# Shaping a minibinder against an archaeal HEPN protein

The target is a HEPN domain-containing protein from Archaea, possibly just one domain of it. The site is largely helical, with aromatic and aliphatic side chains bordered by charged residues and loops.

Target sequence: MSHAKNKVEWCLNKAKKELQEGKKHRGLLKVDTNLEKAREHLSKAERNLKVTIYLQKGGYSDWCSISIFYMIYHCFLAILAKFGYETRNQECTFALIASLIEDKKIIISHDDLEKVSTLDITETQESPETAVNIREYYQYSTKMSLENKEYQELLLLAKSILDKTKETLEI

The 70-residue starting binder, which meets the site with two helices: GEETEEERKRRLREEYLQQMVEAAKEFERKSFKKENYSDPEEYENKKFDVTESLHEKFESIFDKLGEAAQ

The predicted pose of the binder on its target:
Amino acid sequence: MSHAKNKVEWCLNKAKKELQEGKKHRGLLKVDTNLEKAREHLSKAERNLKVTIYLQKGGYSDWCSISIFYMIYHCFLAILAKFGYETRNQECTFALIASLIEDKKIIISHDDLEKVSTLDITETQESPETAVNIREYYQYSTKMSLENKEYQELLLLAKSILDKTKETLEI
Amino acid sequence: GEETEEERKRRLREEYLQQMVEAAKEFERKSFKKENYSDPEEYENKKFDVTESLHEKFESIFDKLGEAAQ
């Protein structure tokens, strides 16, 4: 069983155990397909695209990687709703997306998924080579504008994932 | 009006970005180092609680930025 599938099983067991204990779960649940929720997430992704453009036009392109991350994350949540999953855990979301890619259920590449994971501002200091340190955003934000080439590459990634998400939802 | 639509959009963008800065500072003050926890599940639950607080604040601010951008 792959690392992704092992993590998915851990996530499912975590939520099951927490619910059996009468707690709010912090994992992954298999549920009925919910296309209404999938469309709500797409709407949030479209909203974050507008936020990204708005920030870039104002000279805040360094914050655009953050708005792009949430744009893409909502795309992932839309996909999960289509496939009948509820998640309350980002690591579980990424594991399930990776599992769907392995099974060829969605056309997002592993390279693109890895790139998205580098945009998560909350990733720990334990893996500094793969994650952005949140302190850099508030200590150096006026000095750390994204170059236009980098901004355009991130925006293309986000738009590509949005298009692939719409295709997965058959919209 | 005294304030143009472009001036209003600029003012709100700056206000909401300052709110993002304050949320980031609060997140950084909260400590959850893996080596400080003997129980891996306790660490994961703490990491979840702290990171979800930041995500909730950023999502709320992005909703406001989206409204201001219209």

Nothing here was measured: structures and outcomes alike are computed predictions. Each variant mutates the best binder so far, called the template, and is compared with it.

## 1. F48Y/F58Y/F62Y

Does F48Y/F58Y/F62Y make this a better binder? No, it is predicted to be about the same. All three helix 2 rings keep their packing partners, while Y48 and Y62 add hydrogen bonds to the target backbone at R88 and W63. Lost packing on the target's Y54 may offset these additions. The template stays.

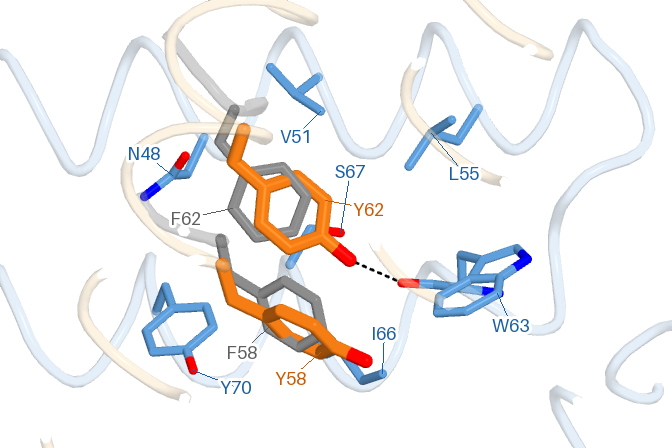
F62Y and F58Y, with old side chains gray, new ones orange, and target residues including W63, I66 and Y70 blue. Here and below, any dashes link polar atoms that lie close in one sampled model; the text follows the consensus of the predictions, so the two can differ.

## 2. K25W/T51L/G66W

How does K25W/T51L/G66W rate as a change to binding? Very harmful, the prediction suggests. In the template, K25 rests on the target's Y138, T51 on its T122, and G66 grazes its R47 and V51. The variant cannot be placed reliably and is dropped. Tryptophan may not fit where glycine sat, but that mutation is not isolated.

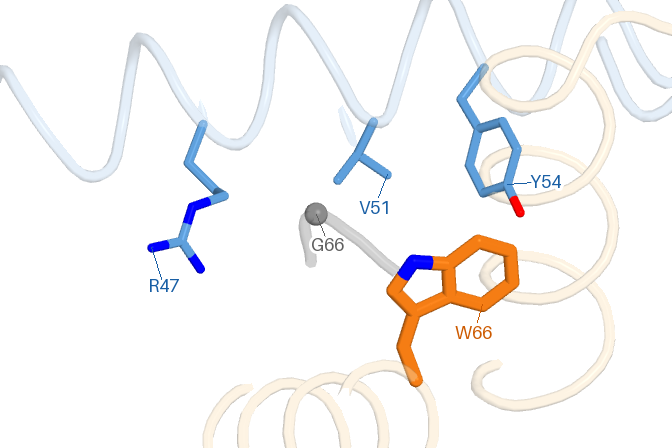
G66W laid onto the template's pose, beside target R47, V51 and Y54.

## 3. F32Y/F48I

Does F32Y/F48I retain, exceed or fall short of the template's binding? It is predicted to exceed it. On helix 2, I48 keeps the contact with target R26 and trades target R88 for N89, while the binder's E52 now reaches R88 and the Q90 backbone. Loop residue Y32 only brushes target Q125. The smaller isoleucine may let the helix settle closer, though either mutation could be responsible. Both enter the template.

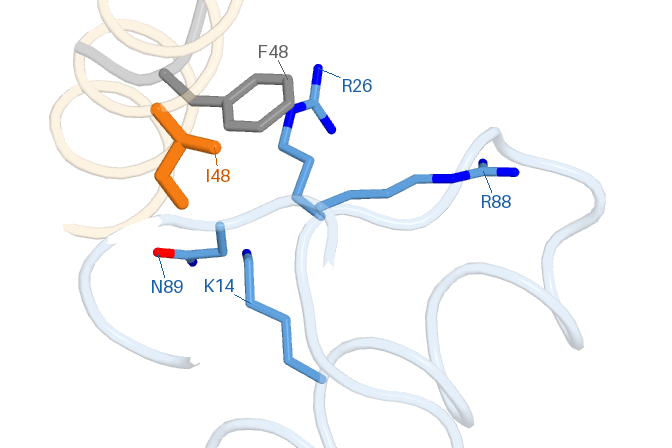
F48I among target K14, R26, R88 and N89.

## 4. L17V/E28D/G66Y

With L17V/E28D/G66Y, would the binder hold the target more firmly? No, far less firmly, by prediction. On the template's helix 1, L17 lies against target L55, Y60 and W63, and E28 bonds to target R135 and Y138. Shorter side chains might lose that reach, and tyrosine might crowd the space at position 66, but no dependable pose emerges to show which matters. The template is kept.

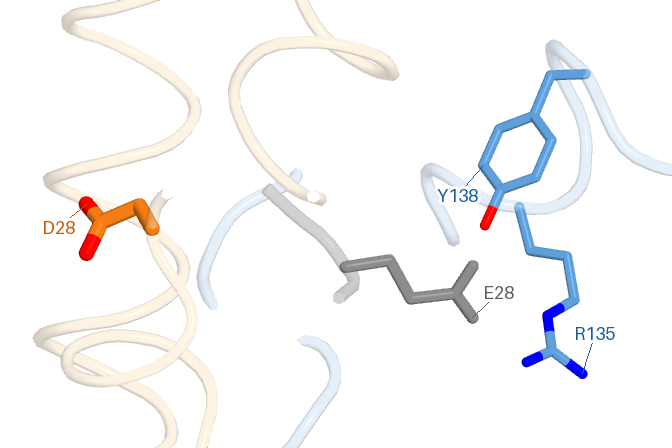
E28D overlaid on the template's pose, with target R135 and Y138.

## 5. F27M/N45I/F58L

Does F27M/N45I/F58L lose affinity for the target? Yes, much of its predicted affinity is lost. M27 gives up helix 1 packing on target T122 and I134, and I45 loses the hydrogen bond to target K14 and contact with R26. Where F58 spanned target I66, Y70 and I121, leucine reaches only Y70. These losses probably add up, and none of the mutations is kept.

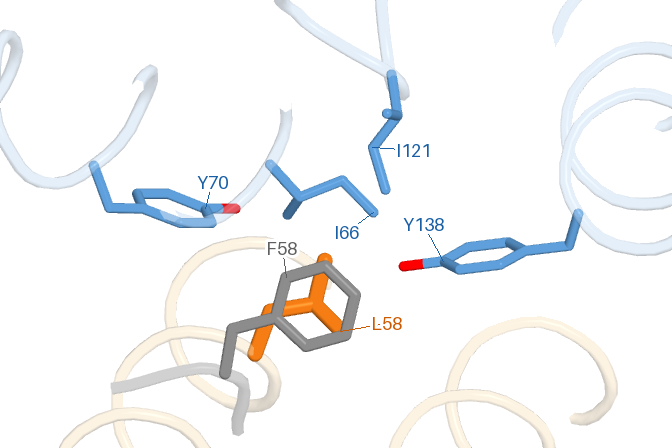
F58L with target I66, Y70 and I121.

## 6. V21L/K47N

Say V21L/K47N goes into the binder: gain, loss or no real change? A predicted loss. On helix 1, L21 still meets target Y138 but leaves W63. On helix 2, neutral N47 cannot replace lysine's salt bridges to target E91, E123 and E126. Either change could explain the decline, and the template stands.

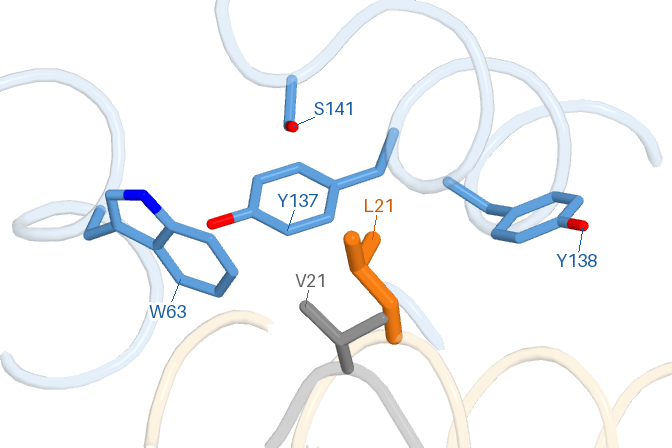
V21L near target W63, Y137 and Y138.

## 7. K9M/E59L

Does K9M/E59L make a better binder? No, a far worse one in the prediction. M9 leans on target Y54, which lysine hardly reached. L59 lies against target Y70, Y73 and H74, but forfeits glutamate's salt bridges to target K44 and R47 and its hydrogen bond to H74. Hydrophobic contact seems a poor substitute for an acid beside this basic patch. The variant is discarded.

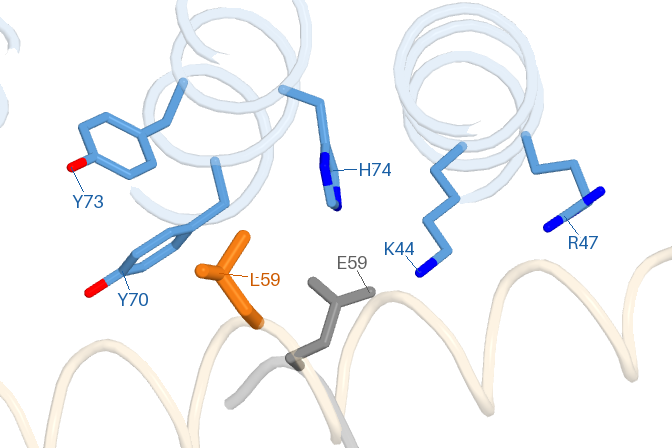
E59L among target K44, R47, Y70, Y73 and H74.

## 8. D49W/G66W

How does D49W/G66W rate for binding? Most likely very harmful, as modelled. The binder shifts, D49's salt bridge to target R26 disappears, and neither helix 2 tryptophan finds a lasting partner. Every variant with a large ring at position 66 has fared badly, which suggests crowding, although other mutations always accompany it. The template is unchanged.

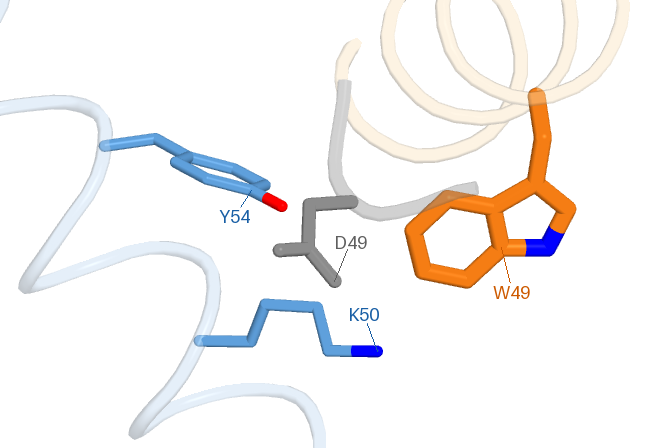
D49W, with the old binder laid onto the new pose, near target K50 and Y54.

## 9. H55Y

Does H55Y match, exceed or fall short of the template? It exceeds it in predicted binding. Histidine, midway along helix 2, hydrogen-bonds to target Y70 and Q90. Tyrosine gives up those bonds and packs against target Y70, Y73 and H74. Broader contact with this aromatic cluster is a plausible reason, though the binder's R13 also gains hydrogen bonds to target Y54. H55Y is carried forward.

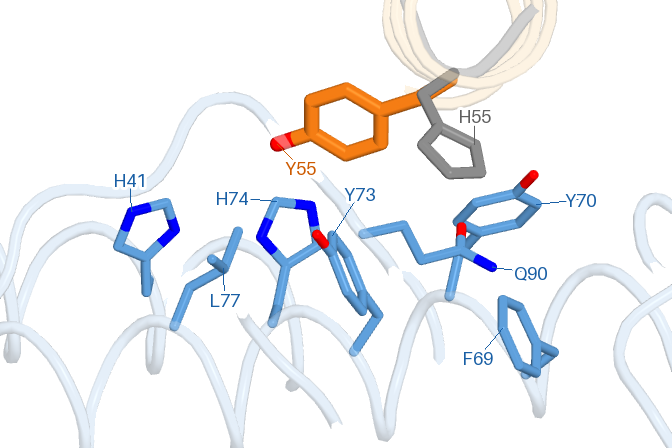
H55Y with target Y70, Y73, H74 and Q90.

## 10. A24M/N45D

Would A24M/N45D give a firmer hold? No, the modelled hold is about as firm as before. On helix 1, M24 keeps target I134, leaves Y138 and reaches W63, I66 and Y137. D45 replaces a hydrogen bond to target K14 with salt bridges to K14 and R26, but also sits near target E18, whose repulsion may cancel the gains. Neither mutation is adopted.

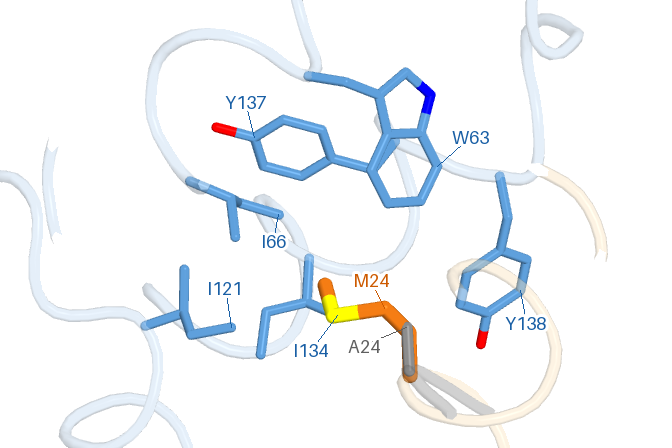
A24M among target W63, I66, I134 and Y137.

## 11. E28P/D49K

Does E28P/D49K lose affinity? Yes, computed affinity falls. P28 loses glutamate's salt bridge to target R135 and hydrogen bond to Y138, and proline may also strain helix 1. K49 puts a positive charge by target R26, ending that salt bridge. Their shares of the loss cannot be separated, and the template remains.

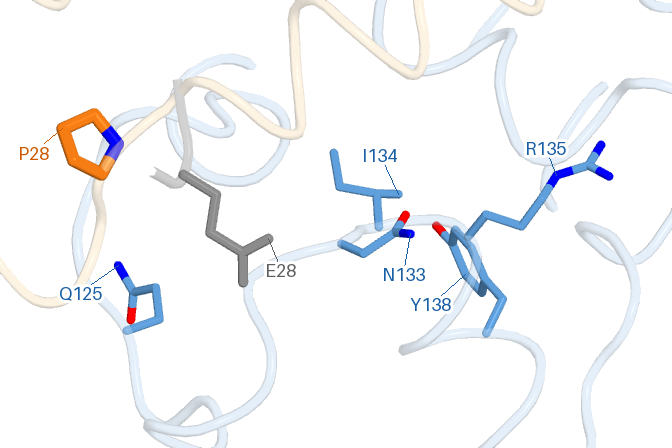
E28P near target I134, R135 and Y138.

## 12. Y32P/E59D/A68L

Suppose the binder carries Y32P/E59D/A68L: gain, loss or no real change? A predicted gain. D59 preserves glutamate's links to target R47 and H74 and adds a salt bridge to K44, so the shorter acid may fit this patch better. L68 touches target Y54 as alanine did, while P32 gives up the loop's contacts with target T122 and Q125. No single mutation can be credited, and all three join the template.

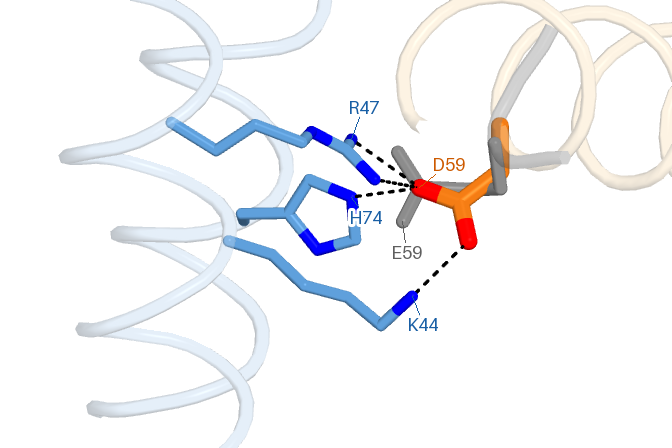
E59D with target K44, R47 and H74.

## 13. L17V/A24V

Does L17V/A24V improve the binder? No, predicted binding is much the same. V17 keeps target Y60 and W63 but loses L55. V24 meets target W63 and I134, where the template's alanine has no stable contact. Packing along helix 1 appears merely redistributed, and the template stays.

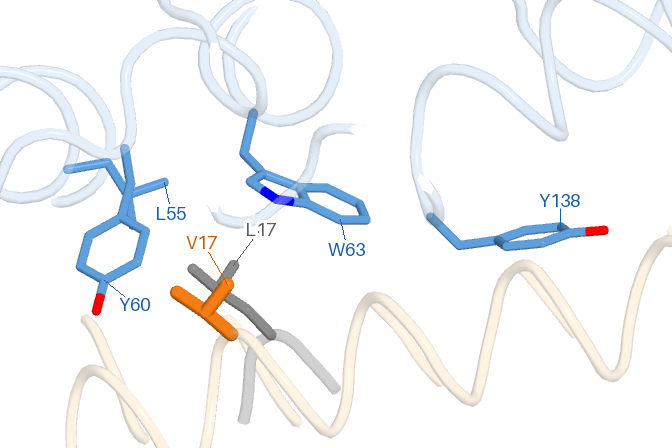
L17V beside target L55, Y60 and W63.

## 14. R13T/T51I/F62Y

How does R13T/T51I/F62Y rate? Most likely neutral for predicted binding. T13 keeps arginine's packing on target Y54 and Y60 and adds a hydrogen bond to Y54. I51 meets target Q90 and T122, as threonine did. Y62 bonds to the backbone of target S67 and gains R47 but loses I66. Largely preserved packing may explain the tie. The mutations are not kept.

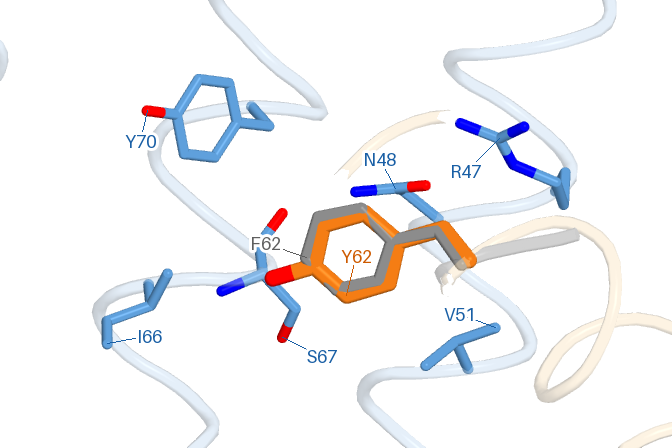
F62Y among target R47, V51, I66, S67 and Y70.

## 15. D49Y

Does D49Y retain, exceed or fall short of the template's binding? It is expected to retain it. The salt bridge to target R26 gives way to tyrosine packing on the same arginine, which suggests that the charge pair is replaceable. The template keeps D49.

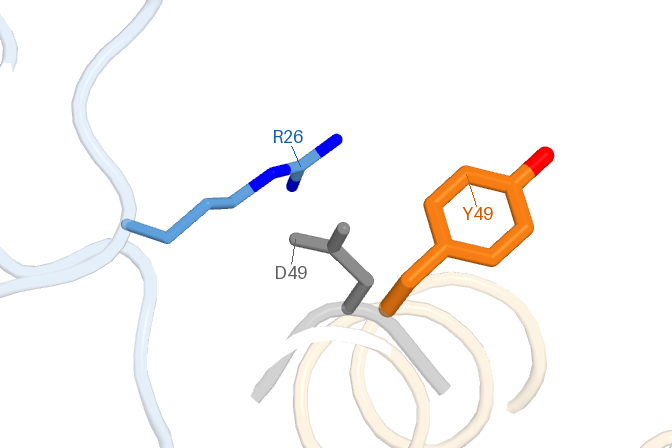
D49Y beside target R26.

## 16. T51I/Y55N

With T51I/Y55N, would the binder grip more firmly? No, about as firmly as before, by prediction. I51 again keeps target Q90 and T122. N55 gives up packing on target Y73, H74 and L77 but hydrogen-bonds to Y70 and Q90. Histidine made similar bonds and ranked below tyrosine, so the contacts do not fully explain this tie. The template stands.

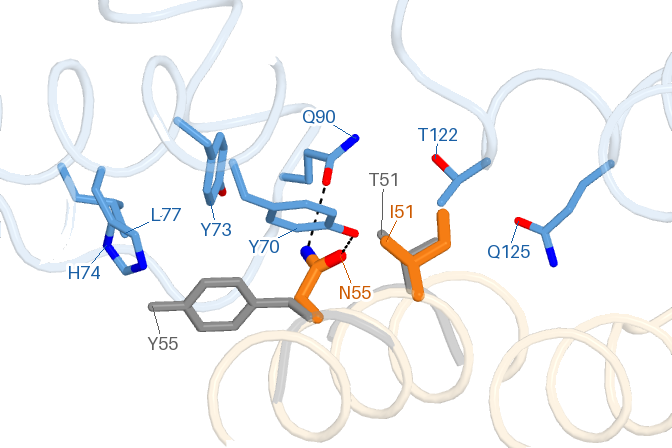
Y55N and T51I with target Y70, Y73, H74, Q90 and T122.

## What the target wants

The best design is variant 12: GEETEEERKRRLREEYLQQMVEAAKEFERKSPKKENYSDPEEYENKKIDVTESLYEKFDSIFDKLGELAQ

It differs from the start by F32P/F48I/H55Y/E59D/A68L and is predicted to bind far better, with a confidently modelled interface.

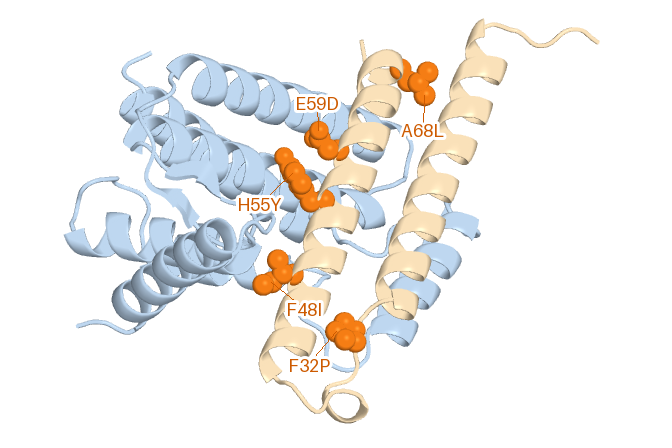
The final complex, with the target pale blue, the binder pale orange and side chains that differ from the start as orange spheres.

The predictions favor an interface centered on helix 2. Rings at binder positions 58 and 62 cover the surface around target I66 and Y70, with tyrosine tolerated in place of phenylalanine. Tyrosine at 55 is the only improvement shown in isolation, though asparagine paired with I51 does about as well. An acid at 59 faces target K44, R47 and H74, supported by the binder's D63. Isoleucine at 48 appears to suit the target's loops, while 49 and 51 allow some variety.

On helix 1, the predictions favor hydrophobic side chains at 17, 20 and 21 against target W63, with some freedom of size at 17 and 24. On the evidence of combined mutations, they disfavor large rings at 66, a hydrophobic replacement for the acid at 59, proline at 28, loss of the lysine at 47, and removal of the rings at 27 and 58.